The starting design is a 63-residue, three-helix minibinder that lays its first and third helices against a bacterial hydrogenase iron-sulfur subunit. All structures and binding effects here come from a computer model's assessment of the interface, not from measurement.

Target sequence: MTASEPQSAEITEPGHTGRQPRLVGFLCMSGAQVFNDLSHPARRRLPAHFTGIPVECLLQVHAREIFKALLYGADGILLAACASEFCRHTRAEVRQHVANLWRAMESYRIAPSRLRLEWISAREEEKFFRVLAEMQESLRRFPPLPAVKELGRNLTYCG

Starting binder: SRREMIRLLLEDLAREFRRRGSRRSRRLAREAQRVLRRLDRSDNPADFAEDVEILLDAFDEPQ

Co-folded model of the target and the binder:
């Protein structure tokens, strides 16, 4: 399987370093379970601008959902895939779907590295936080996207 | 950049609405073009997020 590492086409601008990136997570079953089951102290570890969106299947997350998240202020998007024995689709099918999303992002001049795929089981709370921290560090090198518009509940829970 | 993403999305939407050919789709194609021209004159692409979302949602609706 060659889910190649994305290449960035975006220009990194000095002076944007240090701003907290806004993250949206599309969380398949086990990732949603980690997120929903966070203790109160663990929830304080979440980035200030993290929005978790439970989904039944990551294949339901089309490029349009990625672009809507970016339009409303997401700087990075996590796709948290469940373990293969809990998911109706193989890891290869999920990787192919995400590779298509990366290609779509590139065609619209958005760095595919803003979209991260990780398999996160229900027991991997620390991996969940490590992935978020890694994404925040990686995204500090990009200019922030425009501020989130207030449209109600659709893309923002923790911002 | 988000400006370039929005530009390319609007260009695609205008083209695809024209290909659909209905009266509603032609109106939506003209709207996409108007938003694109406004984007070119604006300093802040965030002002257009709602305009682009409305067009994306209209494109998803079967007609």
């Amino acid at each position: 399987m060659t889910a190649s590492e994305p290449q960035s086409a975006e220009i990194t601008e000095p002076g944007h370093t240090g701003r907290q990136p806004r993250l949206v997570g599309f969380l398949c079953m086990s990732g949603a379970q980690v997120f929903n089951d966070l203790s109160h102290p663990a929830r304080r570890r979440l980035p200030a601008h993290f929005t978790g969106i439970p989904v039944e299947c990551l294949l339901q997350v089309h490029a349009r959902e990625i672009f809507k998240a970016l339009l409303y202020g997401a700087d990075g998007i996590l796709l948290a895939a469940c373990a293969s024995e809990f998911c109706r689709h193989t890891r290869a099918e999920v990787r192919q779907h995400v590779a298509n999303l990366w290609r779509a992002m590139e065609s619209y001049r958005i760095a595919p590295s803003r979209l991260r795929l990780e398999w996160i089981s229900a027991r991997e709370e620390e991996k969940f936080f490590r992935v978020l921290a890694e994404m925040q560090e990686s995204l500090r090198r990009f200019p922030p996207l425009p501020a989130v518009k207030e449209l109600g509940r659709n893309l923002t829970y923790c911002g | 950049s988000r400006r370039e993403m929005i530009r390319l999305l609007l260009e695609d939407l205008a083209r695809e609405f024209r290909r659909r050919g209905s009266r509603r789709s032609r109106r939506l194609a003209r709207e996409a073009q108007r938003v694109l021209r406004r984007l070119d004159r604006s300093d802040n692409p965030a002002d257009f997020a709602e305009d682009v979302e409305i067009l994306l949602d209209a494109f998803d609706e079967p007609q």

On helix 1, the binder's M5, I6, L8 and L9 cover a mostly hydrophobic patch formed by the target's F67, L70, L71, Y108, R109 and I110. Around them, R2 hydrogen-bonds to the target backbone, E4 pairs with target R109, and D12 hydrogen-bonds to target Y108. On helix 3, A49 and V52 rest on target L71, E53 hydrogen-bonds to target Y72, and D57 and D60 form salt bridges with target K68 and R64, respectively. Each mutant is built on the current lead, the best design so far, beginning with this one.

Compared with the starting design, M5L+L9Q is predicted to bind far worse. The model finds no reliable placement for it. M5 had covered target L70, L71 and I110, and L9 had met target F67 and Y108. A polar glutamine probably suits that greasy surface poorly, though the branched leucine may share the blame.

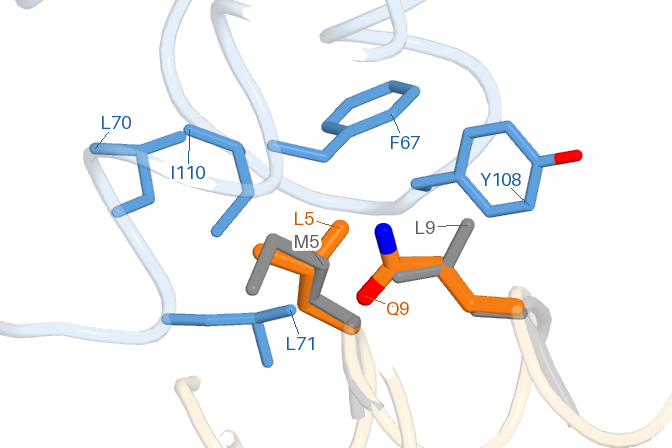
M5L+L9Q laid onto the earlier pose, with old side chains in gray, new ones in orange, and target F67, L70, L71, Y108 and I110 in blue. Throughout, dashed lines are the polar contacts of just the one model drawn; the text goes by what most predictions agree on, which may be fewer bonds.

Q33E+L56M leaves the design a stronger predicted binder, and it becomes the current lead. On helix 3, L56 only grazed target K68 and L71, whereas M56 lies against target R64; the binder's M5 also picks up target F67. Position 33, on helix 2, has no lasting contact either way, so methionine's longer, flexible chain is the likelier cause, though it is not tested alone.

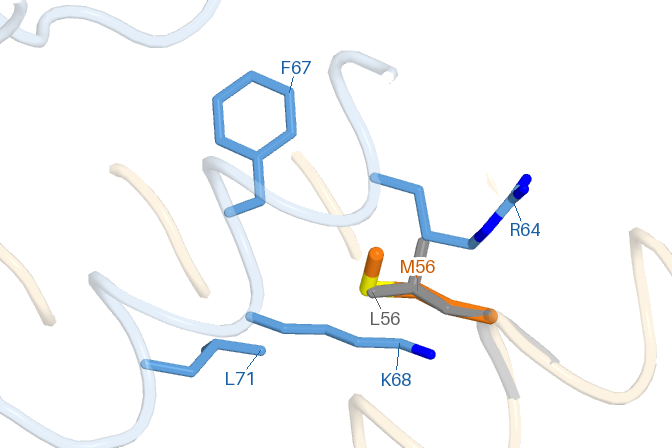
L56M near target R64, F67, K68 and L71, with the old binder laid onto the new pose.

For L9F+A49W, computed affinity is far lower than the current lead's. No dependable complex emerges. A49 had fitted against target L71 and Y72 with just a methyl group, so tryptophan may have no room there. Phenylalanine could likewise crowd the spot L9 held beside target F67 and Y108.

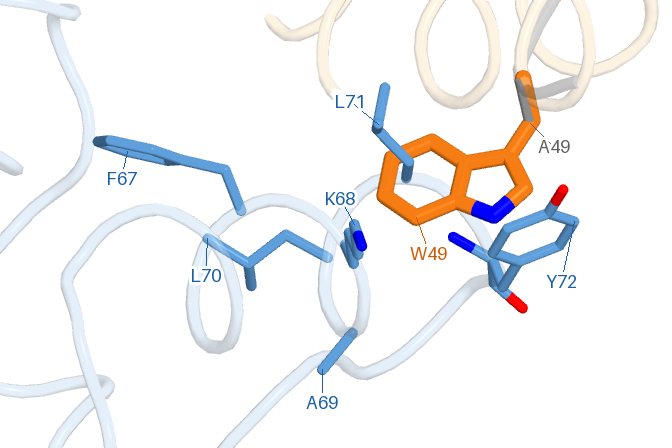
A49W laid onto the earlier pose near target F67, K68, L71 and Y72.

With R2L+E4D+L8E+L9A, the modelled binder appears to hold the target much less tightly. Its position becomes uncertain. In the current lead, R2 bonds to the target backbone and pairs with target D75, E4 pairs with target R109 and R153, and both leucines touch target Y108. The substitutions remove a positive charge, shorten an acid and strip hydrophobic surface from helix 1, any of which could matter.

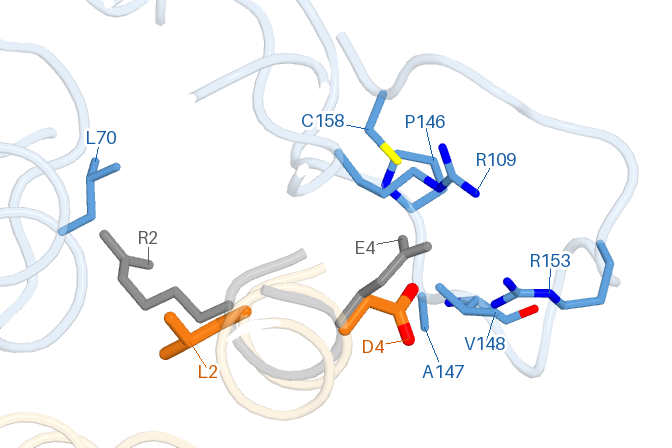
R2L+E4D laid onto the earlier pose near target L70, R109, P146 and R153.

D12W behaves in the model as a severely compromised binder. D12 had both leaned on target Y108 and hydrogen-bonded to it, and this substitution alone leaves no credible docked structure. A small carboxylate is a good partner for a tyrosine hydroxyl, a role the bulky indole presumably cannot fill.

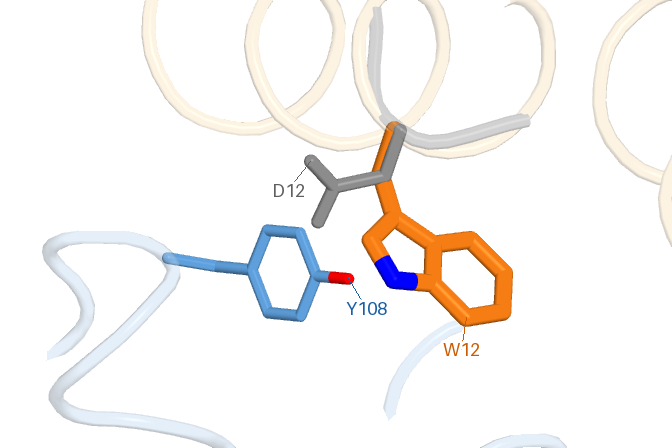
D12W laid onto the earlier pose beside target Y108.

Against the current lead, R26L+R38E is predicted to bind about equally well, and it is not kept. Both positions lie on helix 2 and make no sustained target contact before or after, which probably explains why losing two positive charges matters so little.

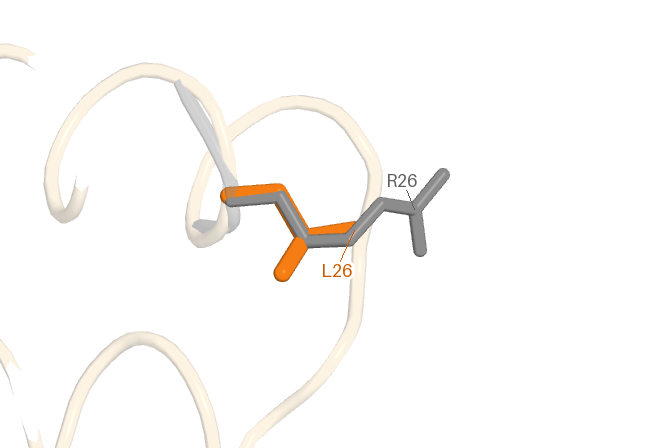
R26L, with the old binder laid onto the new pose and no target residue close enough to draw.

R2A+L8E+E53R+M56F leaves a much weaker binder in the prediction. It has no well-defined place on the target. Alanine cannot make R2's hydrogen bonds, and glutamate puts a charge where L8 met target Y108 and R109. On helix 3, arginine replaces the acid beside target K68 and Y72, possibly repelling the lysine, while a rigid ring replaces the methionine on target R64. These effects cannot be separated.

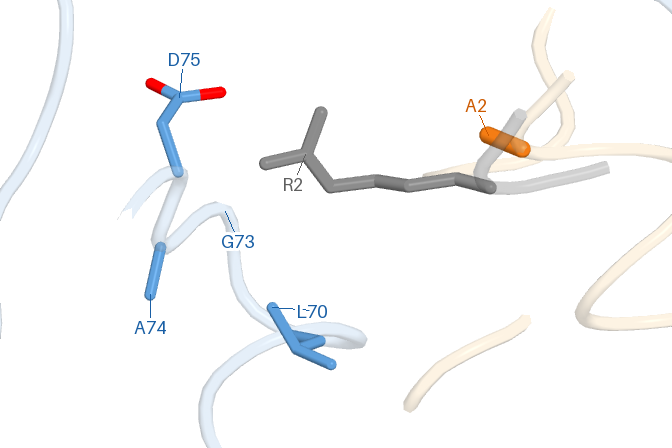
R2A laid onto the earlier pose near target L70, G73, A74 and D75.

For L13F, predicted affinity is higher, and the substitution joins the current lead. Neither side chain at this helix 1 position keeps contact with the target. Elsewhere, E53 gains a salt bridge to target K68, and M56 reaches target F67 as L9 loses it. The larger ring may adjust how the binder's helices fit together, but no direct contact explains the gain.

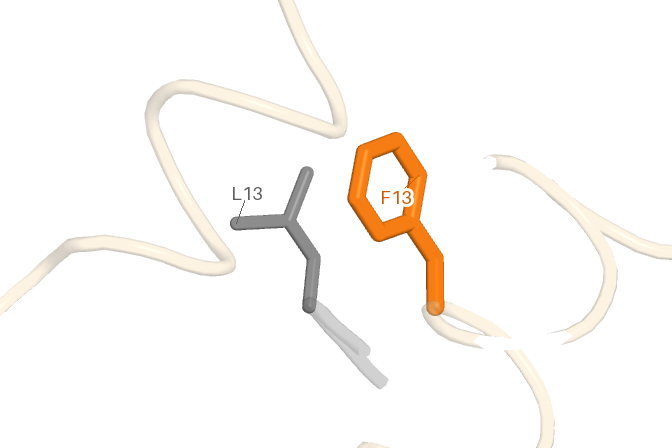
L13F, with no target residue close enough to draw.

With D12V, the binder is expected to grip the target far less tightly. The model cannot settle on a complex. Valine is close to aspartate in size but cannot hydrogen-bond to target Y108 through its side chain. Taken with D12W, this suggests that the polar interaction matters and that bulk alone is not the problem.

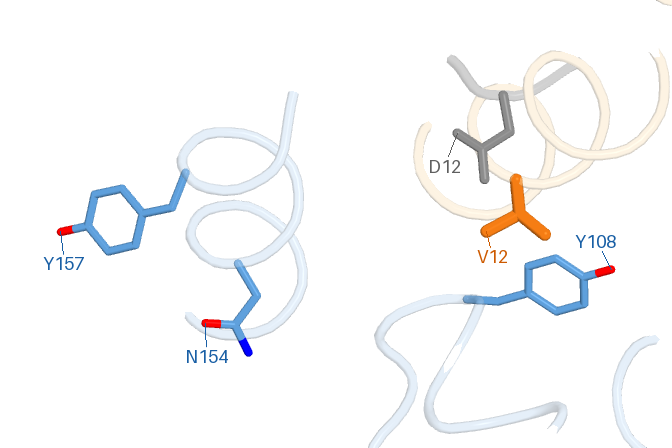
D12V with target Y108, N154 and Y157.

R2M+R3E+S42A+E50P behaves as an improved binder in the model, and all four substitutions are carried forward. R2 had bonded to the backbone of target L70, G73 and A74 and paired with D75; M2 instead nestles against target L71, L145 and P146. The binder shifts, L9 regains target F67, and A46 meets target P146 and A147. Positions 3 and 42 stay off the interface, and position 50 still only brushes target Y72. Broader hydrophobic contact is a plausible reason, but no single substitution can take the credit.

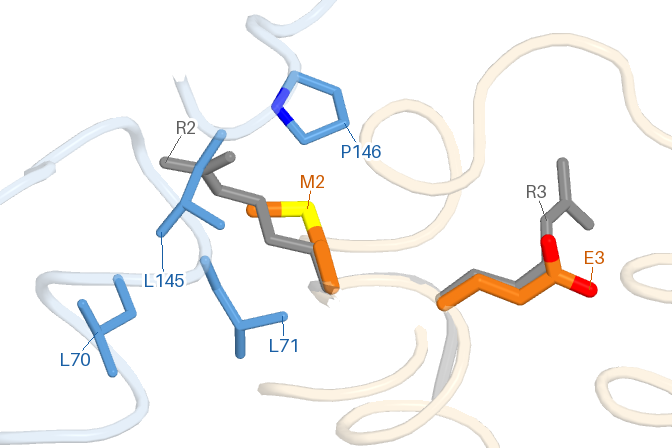
R2M+R3E near target L70, L71, L145 and P146, with the old binder laid onto the new pose.

Relative to this new lead, L8I+P45A+E53K+M56N is computed to bind far worse. No trustworthy arrangement is found. M56 had spanned target R64, F67 and K68, probably too much for a short, polar asparagine, and E53K brings a like charge toward target K68. The contacts of L8 with target Y108 and R109, and of P45 with target P146, may suffer too.

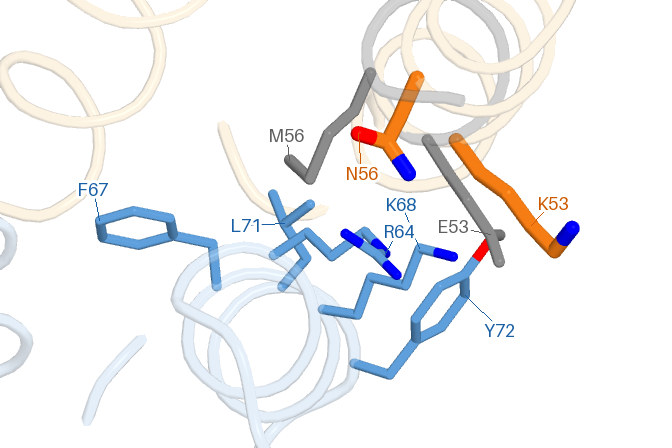
M56N+E53K laid onto the earlier pose near target R64, F67, K68, L71 and Y72.

P50L+M56F makes for a far weaker predicted binder. It still docks, with F56 touching target R64 and F67 but missing K68, while position 50 remains at the fringe of target Y72. L9 loses target F67, and A46 loses target V148. The stiff ring may fit less well than methionine, or removing proline may alter helix 3.

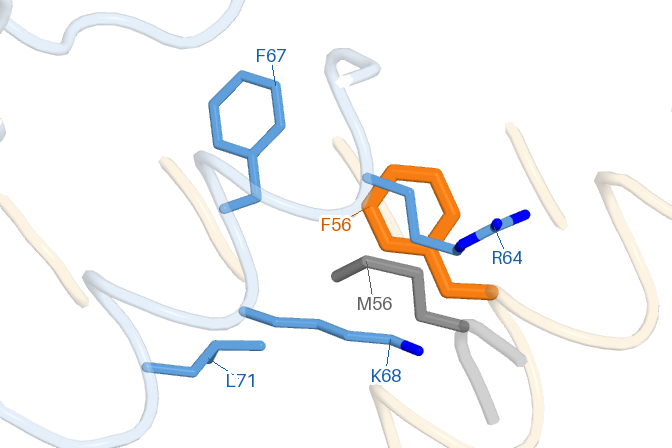
M56F with target R64, F67, K68 and L71.

For L8N+D12A+A49V+E53D, modelled affinity falls far below the current lead's. The binding mode is unresolved. L8N and D12A change two partners of target Y108, removing a hydrophobic side chain and a hydrogen-bond acceptor. Beside target Y72, valine adds bulk at position 49, and aspartate may be too short to keep E53's hydrogen bond.

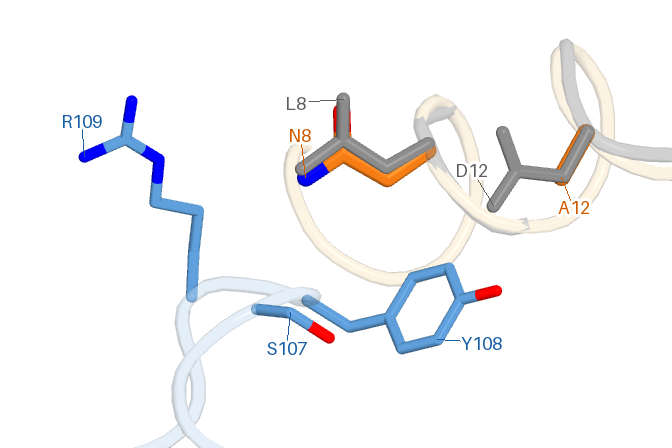
L8N+D12A laid onto the earlier pose near target S107, Y108 and R109.

With M5W+N44E+P50Y+E53V, the binder appears in the model to attach much less tightly. W5 keeps methionine's partners and adds target Y108, but the binder moves: S1 loses its backbone hydrogen bond to target R109, A46 leaves target P146, and A49 leaves target Y72. V53 still touches target K68 and Y72 but lacks the hydrogen bond. Loop position 44 gives up its faint contacts, and position 50 stays marginal. A salt bridge gained between E4 and target R109 apparently cannot compensate.

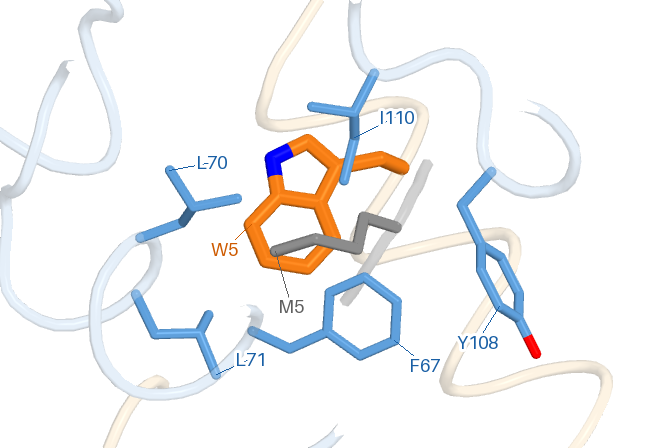
M5W with target F67, L70, L71, Y108 and I110.

M5L+D12Q+A46F+P50M acts as a badly compromised binder in the prediction. It cannot be placed with confidence. Replacing D12, the partner of target Y108, is already suspect. Leucine also reshapes M5's central hydrophobic contact, and phenylalanine may be too large where A46 met target P146, A147 and V148. P50 had little contact to lose.

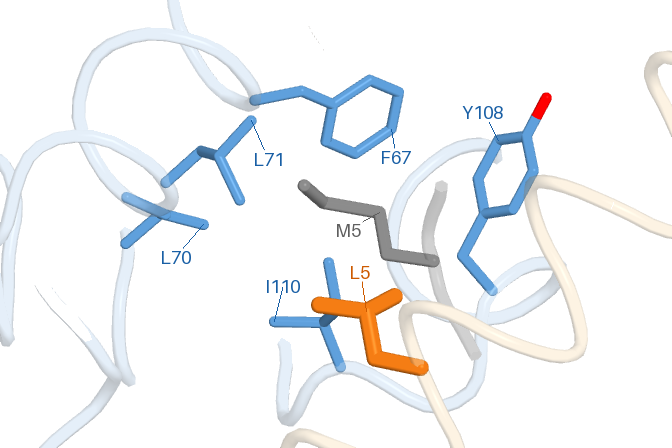
M5L with target F67, L70, L71, Y108 and I110.

Next to the current lead, E4W+M5W is expected to bind far worse. W4 extends from target R109 to I110, L145 and P146. W5 leaves target F67 for L145 and P146, hydrogen-bonding to the latter's backbone. The binder shifts and gains some helix 3 contacts, but S1 loses its bond to target R109, and both M2 and A46 lose target P146. The large rings seem to make new contacts at the cost of a better overall fit.

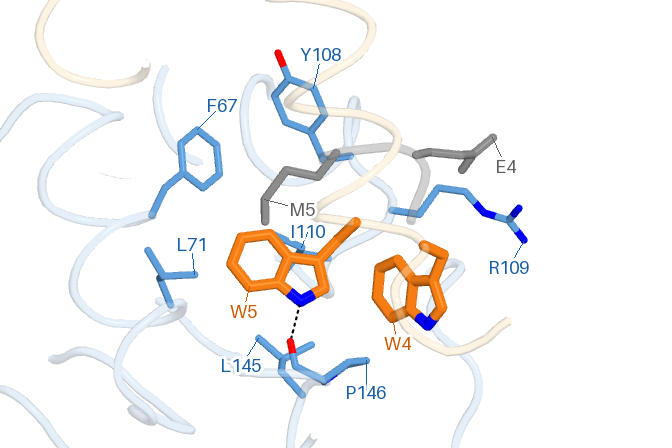
M5W+E4W with target F67, L71, R109, I110, L145 and P146.

L8K+L9I+D12V+E53Q leaves the design a much weaker computed binder. No convincing complex forms. D12V was damaging alone and may be enough here. In addition, lysine brings positive charge to L8's place beside target R109, isoleucine changes the shape offered to target F67 and Y108, and glutamine removes the negative charge near target K68.

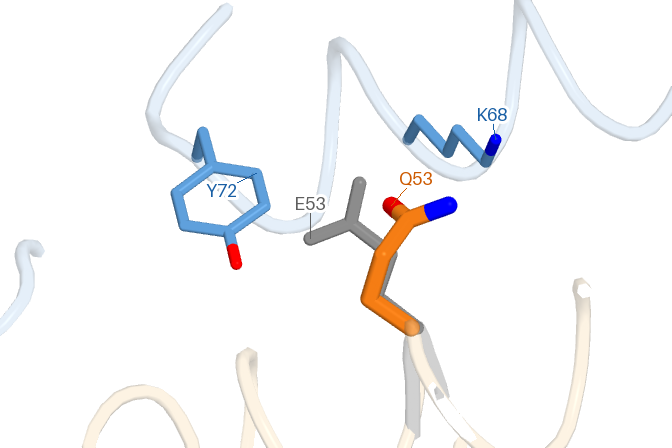
E53Q laid onto the earlier pose beside target K68 and Y72.

For S1Y+L9M+D12T+A49Y, expected affinity is far lower than the current lead's. The docking is uncertain. Threonine may not reproduce D12's bond to target Y108, and tyrosine may overfill A49's place against target L71 and Y72. S1 had bonded to target R109 through its backbone, so that substitution is harder to judge, as is the conservative L9M beside target F67.

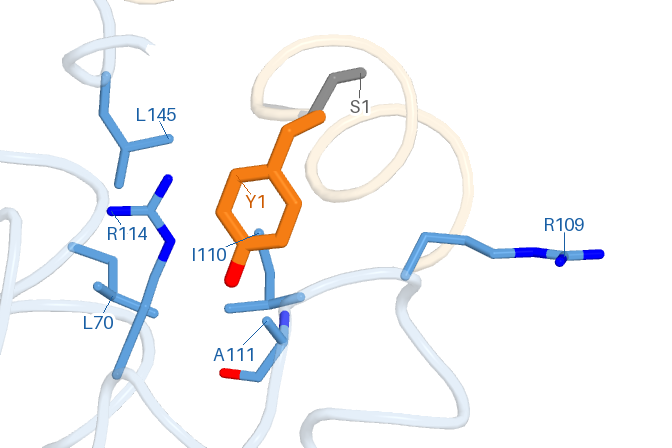
S1Y laid onto the earlier pose near target L70, R109, I110 and L145.

L8F+D12S behaves as a greatly weakened binder in the model. It too lacks a reliable position. Both original residues touched target Y108. Serine can hydrogen-bond but is shorter than aspartate and uncharged, and phenylalanine may crowd the same tyrosine.

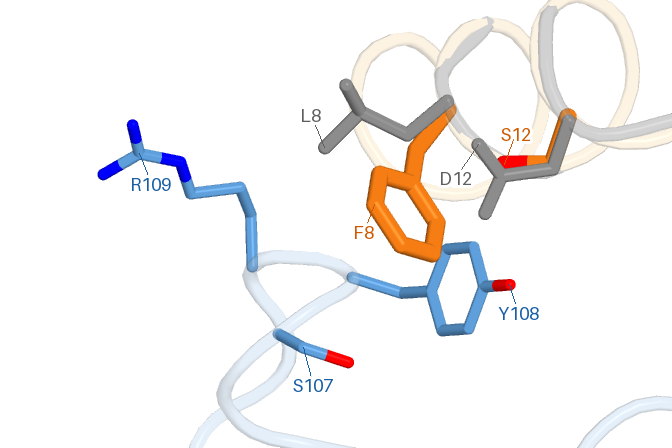
L8F+D12S laid onto the earlier pose near target S107, Y108 and R109.

The best design overall carries R2M+R3E+L13F+Q33E+S42A+E50P+L56M. It is predicted to bind far better than the starting design, with a confidently modelled interface.

Final binder: SMEEMIRLLLEDFAREFRRRGSRRSRRLAREAERVLRRLDRADNPADFAPDVEILMDAFDEPQ

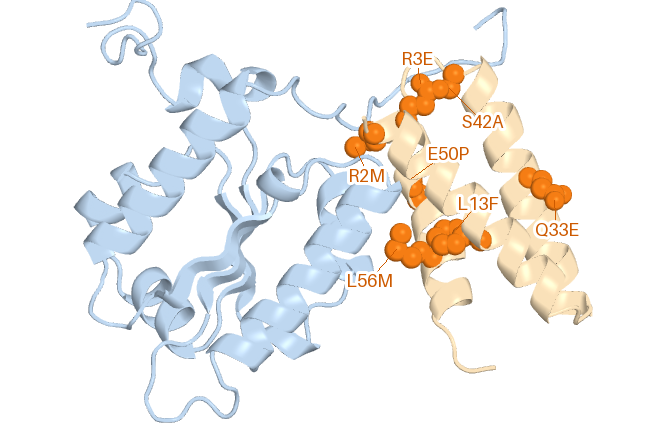
The final complex, with the target in pale blue, the binder in pale orange, and side chains that differ from the start as orange spheres.

Against this target, the predictions favor a core of medium-sized hydrophobic side chains. On helix 1, M2, M5, I6, L8 and L9 cover the target surface from L145 and P146 through L71 and F67 to Y108. On helix 3, V52 meets target L71, flexible M56 spans target R64, F67 and K68, and small A46 and A49 allow a close approach. Phenylalanine at binder position 13 helps, apparently indirectly, while the tested helix 2 positions tolerate change.

Around that core, the predictions favor acids: D12 for target Y108, E53 for target Y72 and K68, and the never-varied D57 and D60 for target K68 and R64. The case for keeping D12 is the clearest, since it rests on single substitutions. The combined mutants argue, less directly, against polar or charged residues at binder positions 8 and 9, a positive charge at 53, and large aromatic rings at 5, 46, 49 and 56, even where a ring touches more of the target.